# Substitutions in a minibinder against a Bacteroidota polyketide cyclase

The starting design was an 88-residue minibinder that lay with its first strand along a strand of its target, a polyketide cyclase from Bacteroidota, and its second helix against the neighbouring sheet. All structures and binding outcomes described here were computed, and none was measured experimentally.

Target sequence, possibly a single domain of the protein: MYFAHTMLTTAPPEKIWKIWTDVNNWKKWDISLRGALIKGVFKKNVQGIIIPEHGPKAGFRITACDPNFSYTVTSKLPFIRVHIHRYLGYDNRKTTFTHEIWAEGPLAGIWWSVIGRRFGELLPKTMSNIKQLAEMDML

Starting binder sequence: SMTVFIYFENLDPRLILITITFTRPDGSKAILEVTLPYRVKRTGRYSLNRRARRRLKRRIRRFIRKNPDLKDDLFVAQIIRTLLRFLS

Co-folded model of the target and the binder:
């Protein structure tokens, strides 16, 4: 199973990048989170913690980071890895931003049925909140 | 503004359903569903053969042609980039 959502914004791509990399404030736009923290500067191999509204807290690692363009976070759980990839696009007149979610491992199907489908289905709302935050600072 | 939502669902070990939903500014939706043969890579990413990739691209282009209010070079390019990046 795989989910992706793409939205347009009038905000410059740097605004989206700032919102994405401000891990302590992820709870402001991700309605599935009570909180999050990062154990250092936002770059490849740095670790952090997410605190979901429902369920136990989980560790993550930044497994890829191309500053001002894209990153991947990976959570390693027993028998599964959950990947979240986020990237920017800029073409002529508009900024786009995309969230992708996928999982690998023998228990990925169970994770999708219990938890993961909800996270995928919340992408439109989560990303609408990001768009609203980024565009409010322009007015 | 318009948004695009894409998801893949495993129908069986050999077939995926790809659903692409365009949501217009007024909240109305246009939905494309394509069933294609696939393989799963060790990375958890899906792989389509060349024929299946061409079918997907043709189905998207035909769908946009039938829905001319969805026509936007940026959206078409983003749909293609998203699908090809994940499927590569």
């Amino acid at each position: 199973m795989y989910f992706a959502h793409t939205m347009l914004t009038t905000a410059p791509p740097e605004k989206i990048w700032k919102i994405w990399t401000d891990v302590n404030n992820w709870k402001k736009w991700d309605i599935s989170l009570r909180g999050a923290l990062i154990k250092g500067v936002f770059k490849k191999n740095v670790q952090g913690i997410i605190i979901p509204e429902h369920g136990p807290k989980a560790g993550f690692r930044i497994t890829a980071c191309d500053p001002n363009f894209s990153y991947t976070v990976t959570s390693k759980l027993p028998f599964i890895r959950v990947h979240i990839h986020r990237y920017l696009g800029y073409d002529n007149r508009k900024t786009t931003f995309t969230h992708e979610i996928w999982a690998e491992g023998p228990l990925a199907g169970i994770w999708w049925s219990v938890i993961g489908r909800r996270f995928g289905e919340l992408l439109p709302k989560t990303m609408s909140n990001i768009k609203q935050l980024a565009e409010m600072d322009m007015l | 503004s318009m948004t695009v939502f894409i998801y893949f669902e495993n129908l069986d070990p050999r077939l995926i359903l790809i659903t692409i939903t365009f949501t217009r500014p007024d909240g109305s939706k246009a939905i494309l569903e394509v069933t294609l043969p696939y393989r799963v890579k060790r990375t958890g990413r899906y792989s389509l053969n060349r024929r299946a990739r061409r079918r997907l691209k043709r189905r998207i282009r035909r769908f946009i042609r039938k829905n001319p209010d969805l026509k936007d070079d940026l959206f078409v390019a983003q749909i293609i980039r998203t699908l090809l990046r994940f499927l590569s």

Binder residues Val4, Ile6 and Phe8 formed backbone hydrogen bonds with target Thr6, Ala4 and Tyr2, while binder Phe5 rested among target Phe3, His5, Gly120 and Pro124. The binder's helix contributed Leu74, Phe75, Gln78, Thr82 and Phe86, and its Thr43 and Arg45 met target Trp102. Below, residues belong to the binder unless assigned to the target.

## Phenylalanine 5 to tyrosine and glutamate 9 to leucine

This variant came out far behind the starting design in the prediction and could not be placed reliably. Tyrosine may have pushed a hydroxyl into the largely nonpolar site by target Gly120 and Pro124, while leucine removed a charge near target Arg117. Their effects could not be separated.

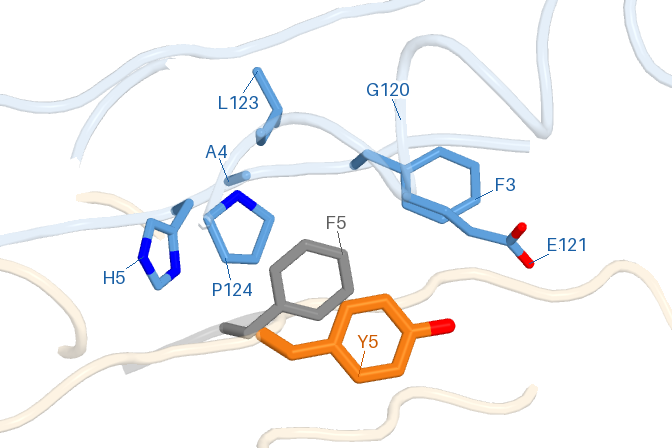
Phenylalanine 5 (gray, old) to tyrosine (orange, new), laid onto the earlier pose, with target Phe3, His5, Gly120 and Pro124 in blue. These views use one predicted model apiece and draw its polar contacts as dashes; the text counts only contacts that most of the models share.

## Threonine 43 to aspartate

Aspartate in this loop was predicted to destabilize the complex greatly. Thr43 had made a backbone hydrogen bond to target Trp102, but the variant had no dependable pose from which to read a cause.

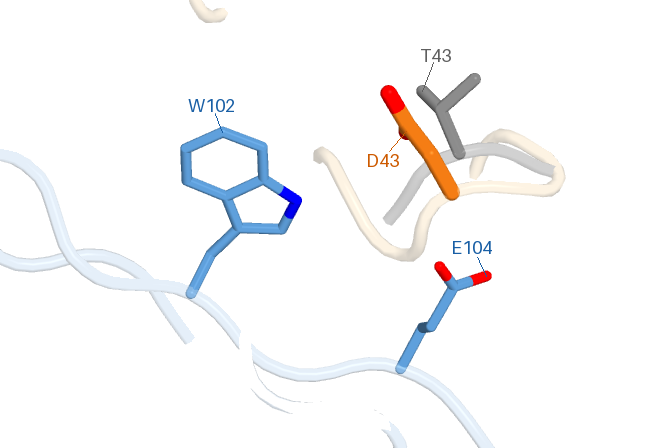
Threonine 43 to aspartate, beside target Trp102 and Glu104.

## Isoleucine 79 to glycine

Predicted affinity was much lower with glycine, and the binder's placement became uncertain. Ile79 had made no consistent target contact, so the cost may have been indirect, perhaps a loosening of the helix in this particular sequence.

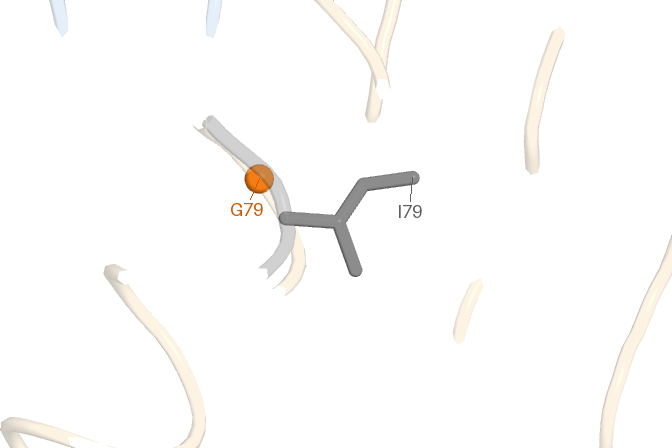
Isoleucine 79 to glycine, with no target residue near enough to be drawn.

## Phenylalanine 8 to valine and glutamine 78 to arginine

The pair fell behind the starting design in the prediction. Val8 retained the backbone bond and packing with target Tyr2. Arg78, however, lost glutamine's hydrogen bond to target Thr96 and only grazed the sheet, and the Thr43 bond to target Trp102 disappeared. Arginine may have been too long, although it was not tested alone.

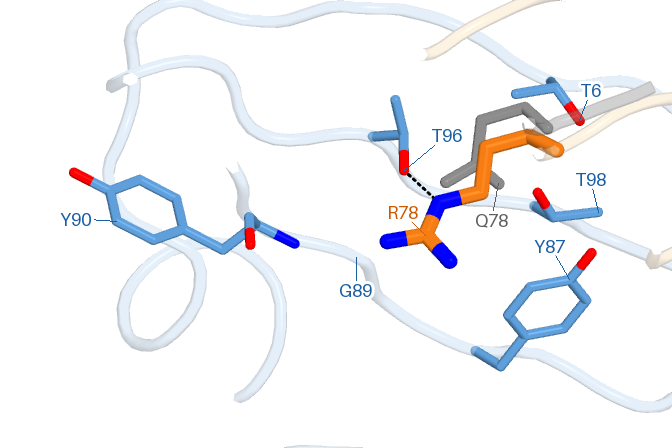
Glutamine 78 to arginine, near target Tyr87, Gly89, Tyr90 and Thr96.

## Tyrosine 7 to methionine

With methionine, predicted affinity was much higher, and this variant became the best design so far. Both side chains lay against target Phe3, so the contacts did not explain the gain. A flexible, nonpolar chain may have fitted that ring better than rigid tyrosine.

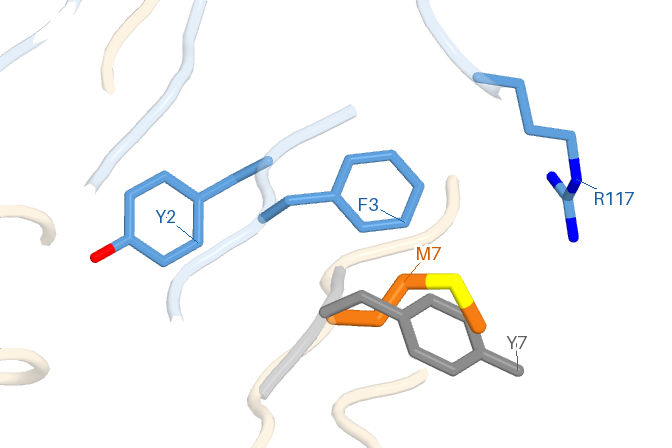
Tyrosine 7 to methionine, with target Tyr2, Phe3 and Arg117.

## Arginine 81 to lysine

Lysine left the prediction about level with the Met7 design and was not kept. Arg81 had only brushed target Tyr87 and Leu88, and Lys81 made no lasting contact, consistent with a peripheral position.

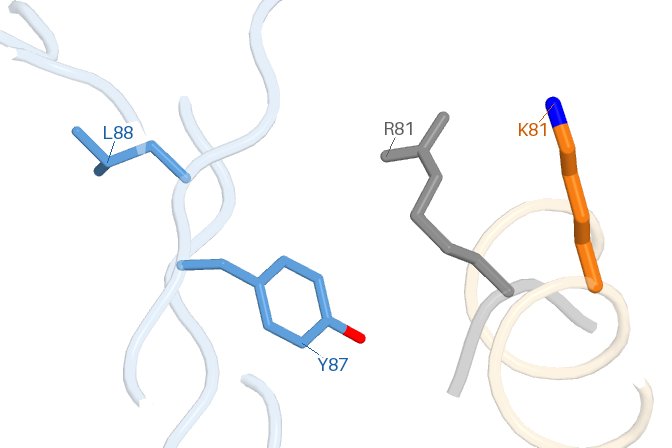
Arginine 81 to lysine, near target Tyr87 and Leu88.

## Phenylalanine 8 to tryptophan and glutamine 78 to histidine

Together these substitutions were predicted to destabilize the complex severely. Trp8 still engaged target Tyr2, but His78 gave up the packing on target Thr6 and the hydrogen bond to target Thr96. Salt bridges from Glu9 to target Arg117 and from Asp72 to target Lys94 also vanished, suggesting that one or both new rings had shifted the binder.

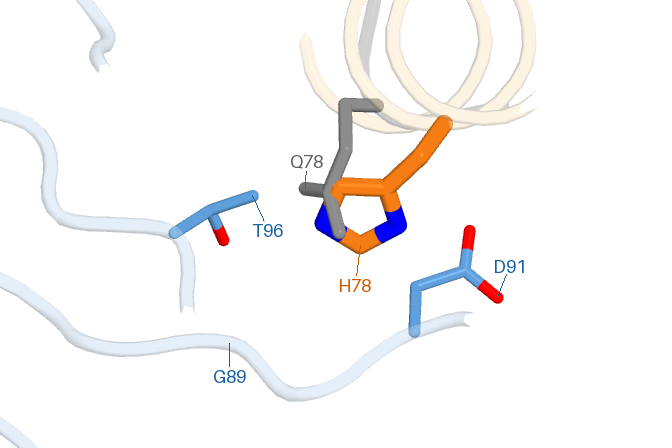
Glutamine 78 to histidine, with the old binder laid onto the new pose, near target Gly89, Asp91 and Thr96.

## Glutamine 78 to alanine

Predicted affinity hardly changed with alanine, which was not adopted. Glutamine's contacts with target Thr6 and Thr96 gave way to a backbone hydrogen bond to target Tyr87. Its polar side chain therefore seemed dispensable.

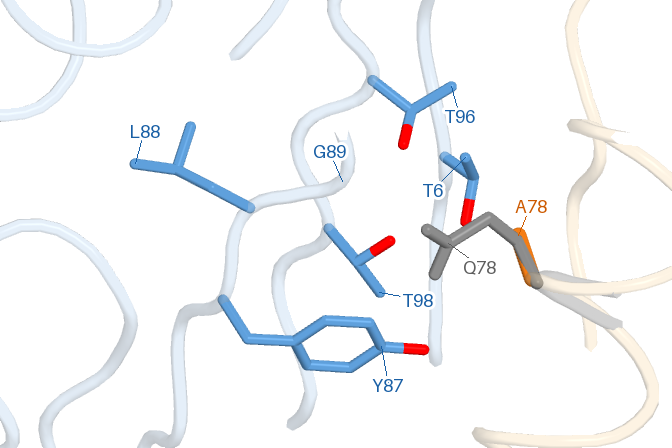
Glutamine 78 to alanine, among target Thr6, Tyr87 and Thr96.

## Phenylalanine 5 to leucine and arginine 45 to lysine

This variant trailed the best design so far by a wide margin in the prediction and had no reliable pose. Leucine may have underfilled the space between target Phe3 and Pro124, or lysine may have replaced arginine poorly against target Trp102.

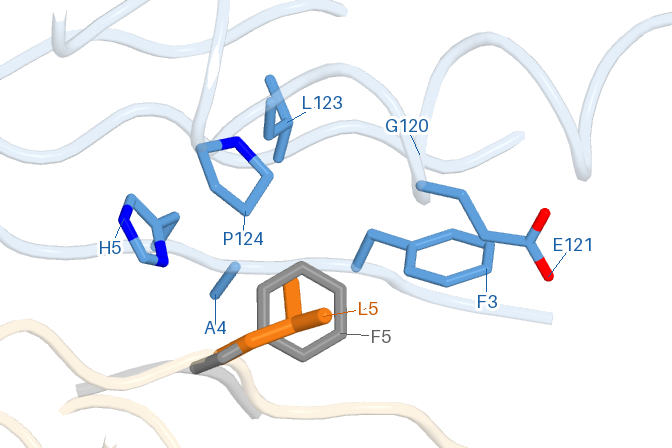
Phenylalanine 5 to leucine, among target Phe3, His5, Gly120 and Pro124.

## Threonine 3 to asparagine and isoleucine 6 to tryptophan

Predicted affinity was far lower for this pair. Asn3 kept threonine's contacts with target His5 and Met7, and Trp6 added packing on target Ala4 to that on target Tyr2. Leu74, however, moved from target Lys94 and Thr96 to target Asn92, so the bulky indole may have displaced the helix.

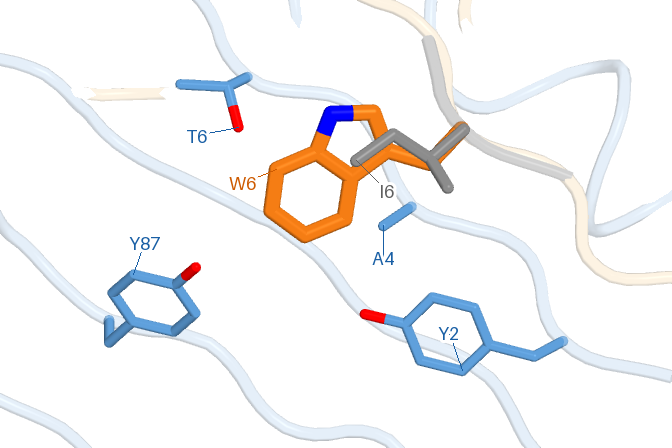
Isoleucine 6 to tryptophan, with target Tyr2, Ala4, Thr6 and Tyr87.

## Phenylalanine 8 to isoleucine

Isoleucine came out ahead in the prediction and was carried forward with Met7. It preserved the backbone bond and packing with target Tyr2, while Ser1, Leu74 and Phe75 gained contacts with target Leu8, Asp91 and Thr6, respectively. Branching at the beta carbon suits a strand and may have helped the binder settle, as may the loss of bulk.

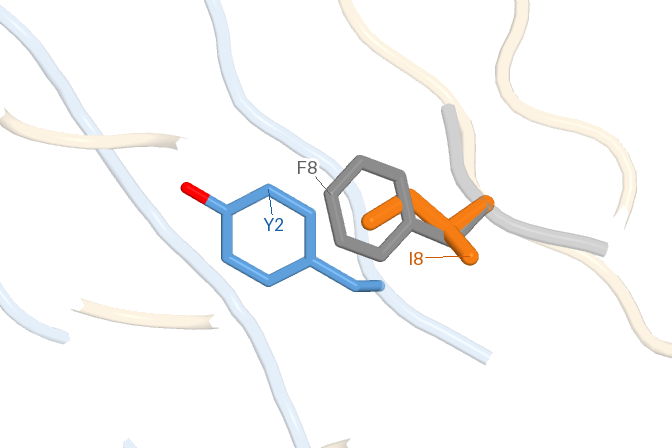
Phenylalanine 8 to isoleucine, beside target Tyr2.

## Threonine 43 to aspartate and phenylalanine 75 to valine

These substitutions were predicted to stabilize the complex, and both were retained. Thr43 had by now only skimmed target Trp102, and Asp43 restored the backbone hydrogen bond. Val75 covered target Thr6 and Leu8 as phenylalanine had, and Asn10 gained a bond to the backbone of target Met1. Since Asp43 alone had been very costly in the starting design, its effect apparently depended on Val75 or the intervening substitutions.

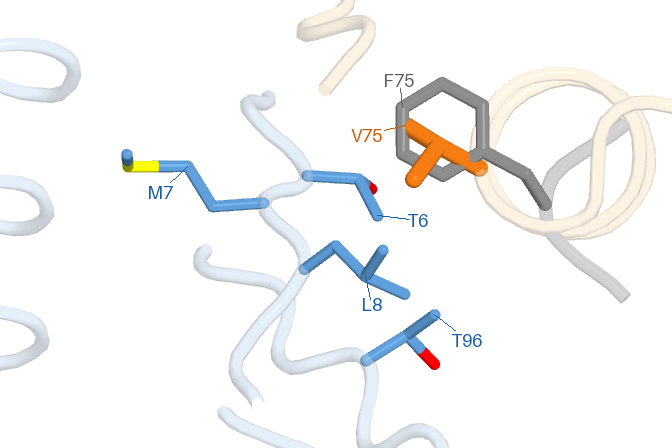
Phenylalanine 75 to valine, with target Thr6, Met7, Leu8 and Thr96.

## Leucine 74 to proline and phenylalanine 86 to histidine

This combination had lower predicted affinity. Pro74 lost leucine's packing on target Asp91 and Thr96, whereas His86 stayed against target Tyr2 and Trp102. Proline may have disturbed the helix, or the more polar histidine may have suited those aromatic neighbours less well.

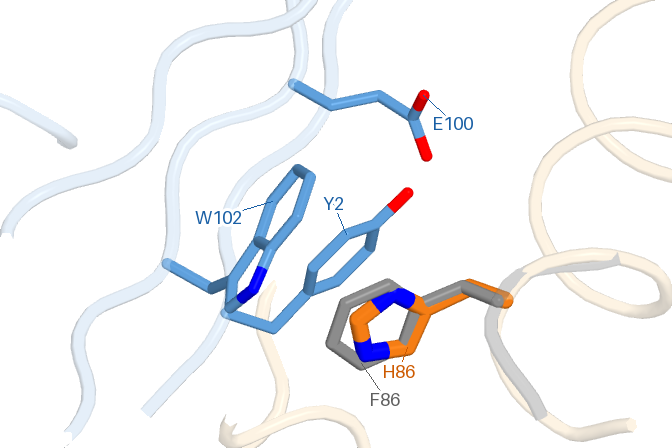
Phenylalanine 86 to histidine, with target Tyr2, Glu100 and Trp102.

## Glutamine 78 to valine and isoleucine 79 to glycine

The prediction put this variant ahead, making it the best design so far. Val78 lost glutamine's hydrogen bond to target Tyr87 but packed against target Thr6, Tyr87 and Thr96. Gly79 surrendered most of isoleucine's contact with target Ala4, His5 and Thr6, while Thr3 and Ile6 gained packing on that strand. Smaller side chains may have allowed a closer fit here, although glycine alone had fared very poorly in the starting design.

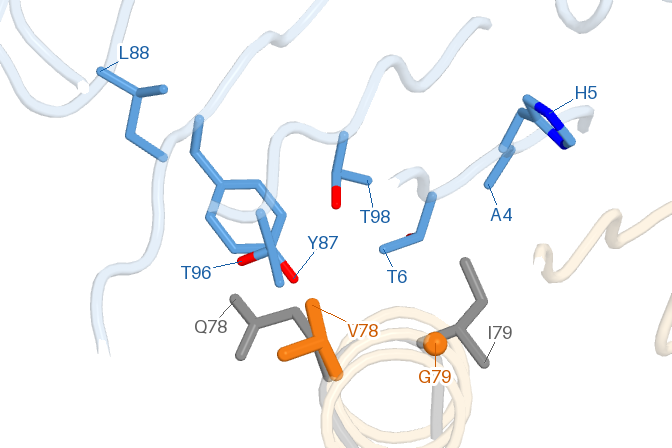
Glutamine 78 to valine and isoleucine 79 to glycine, facing target Ala4, His5, Thr6, Tyr87 and Thr96.

## Isoleucine 8 to alanine

Alanine made no appreciable difference to predicted affinity, and Ile8 stayed. The backbone bond and packing with target Tyr2 both persisted, suggesting that this position needed neither bulk nor branching.

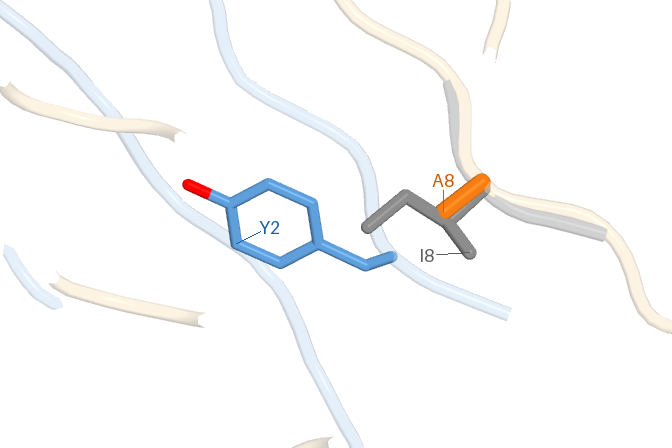
Isoleucine 8 to alanine, beside target Tyr2.

## Threonine 23 to glutamate and glycine 79 to alanine

This pair drew roughly level in the prediction and was not carried forward. Neither residue at position 23 steadily touched the target, and Ala79, like glycine, only just reached target Thr6.

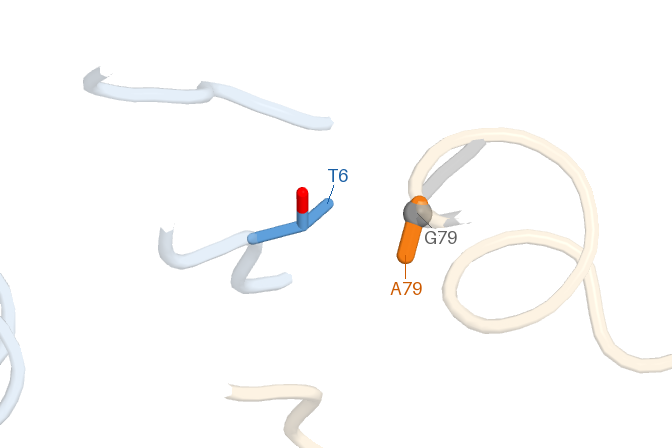
Glycine 79 to alanine, near target Thr6.

## Leucine 74 to asparagine

Asparagine was predicted to leave the complex about as stable, and Leu74 remained. Packing on target Asp91 and Thr96 dwindled to a light touch, so its loss alone probably did not explain the setback with Pro74 and His86.

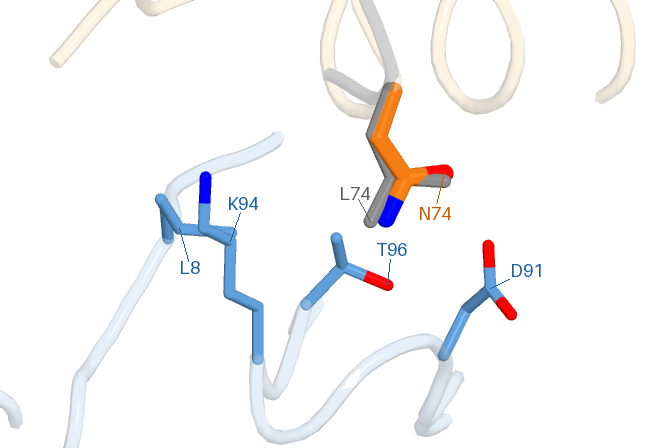
Leucine 74 to asparagine, near target Leu8, Asp91, Lys94 and Thr96.

## The final design and what the predictions favored

The best design overall combined tyrosine 7 to methionine, phenylalanine 8 to isoleucine, threonine 43 to aspartate, phenylalanine 75 to valine, glutamine 78 to valine and isoleucine 79 to glycine. It came out far ahead of the start in the prediction, with a confidently modelled interface.

Final binder sequence: SMTVFIMIENLDPRLILITITFTRPDGSKAILEVTLPYRVKRDGRYSLNRRARRRLKRRIRRFIRKNPDLKDDLVVAVGIRTLLRFLS

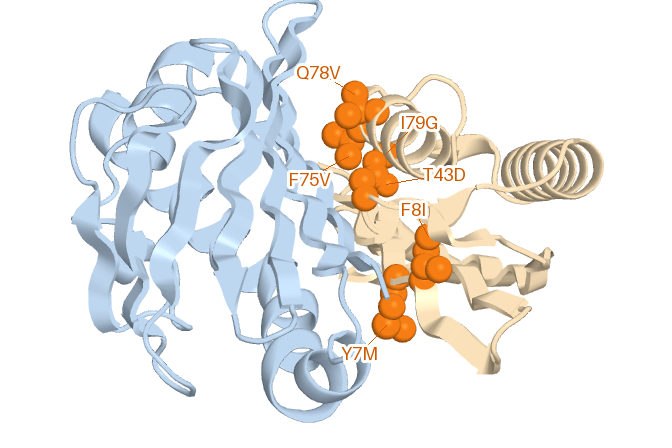
The final complex, with the target in pale blue, the binder in pale orange and side chains that differ from the start as orange spheres.

The predictions favored a binder strand paired through the backbone at positions 4, 6 and 8 with target Thr6, Ala4 and Tyr2. Methionine at position 7, against target Phe3, gave the clearest gain from a single substitution, and position 8 was well served by isoleucine or alanine. Phenylalanine appeared worth keeping at position 5, although its replacements were tested only alongside other substitutions.

On the helix, the favored combinations placed compact, nonpolar valines at positions 75 and 78 around target Thr6, with glycine or alanine at 79, while positions 74 and 81 tolerated some change. Thr82 bonded to target Tyr87, and Asp43, Arg45 and Phe86 gathered around target Trp102. The predictions disfavored paired substitutions that included tryptophan at 6 or 8, arginine or histidine at 78, or proline at 74 with histidine at 86. They also disfavored Asp43 or Gly79 alone in the starting design, accepting each only in the company of other substitutions.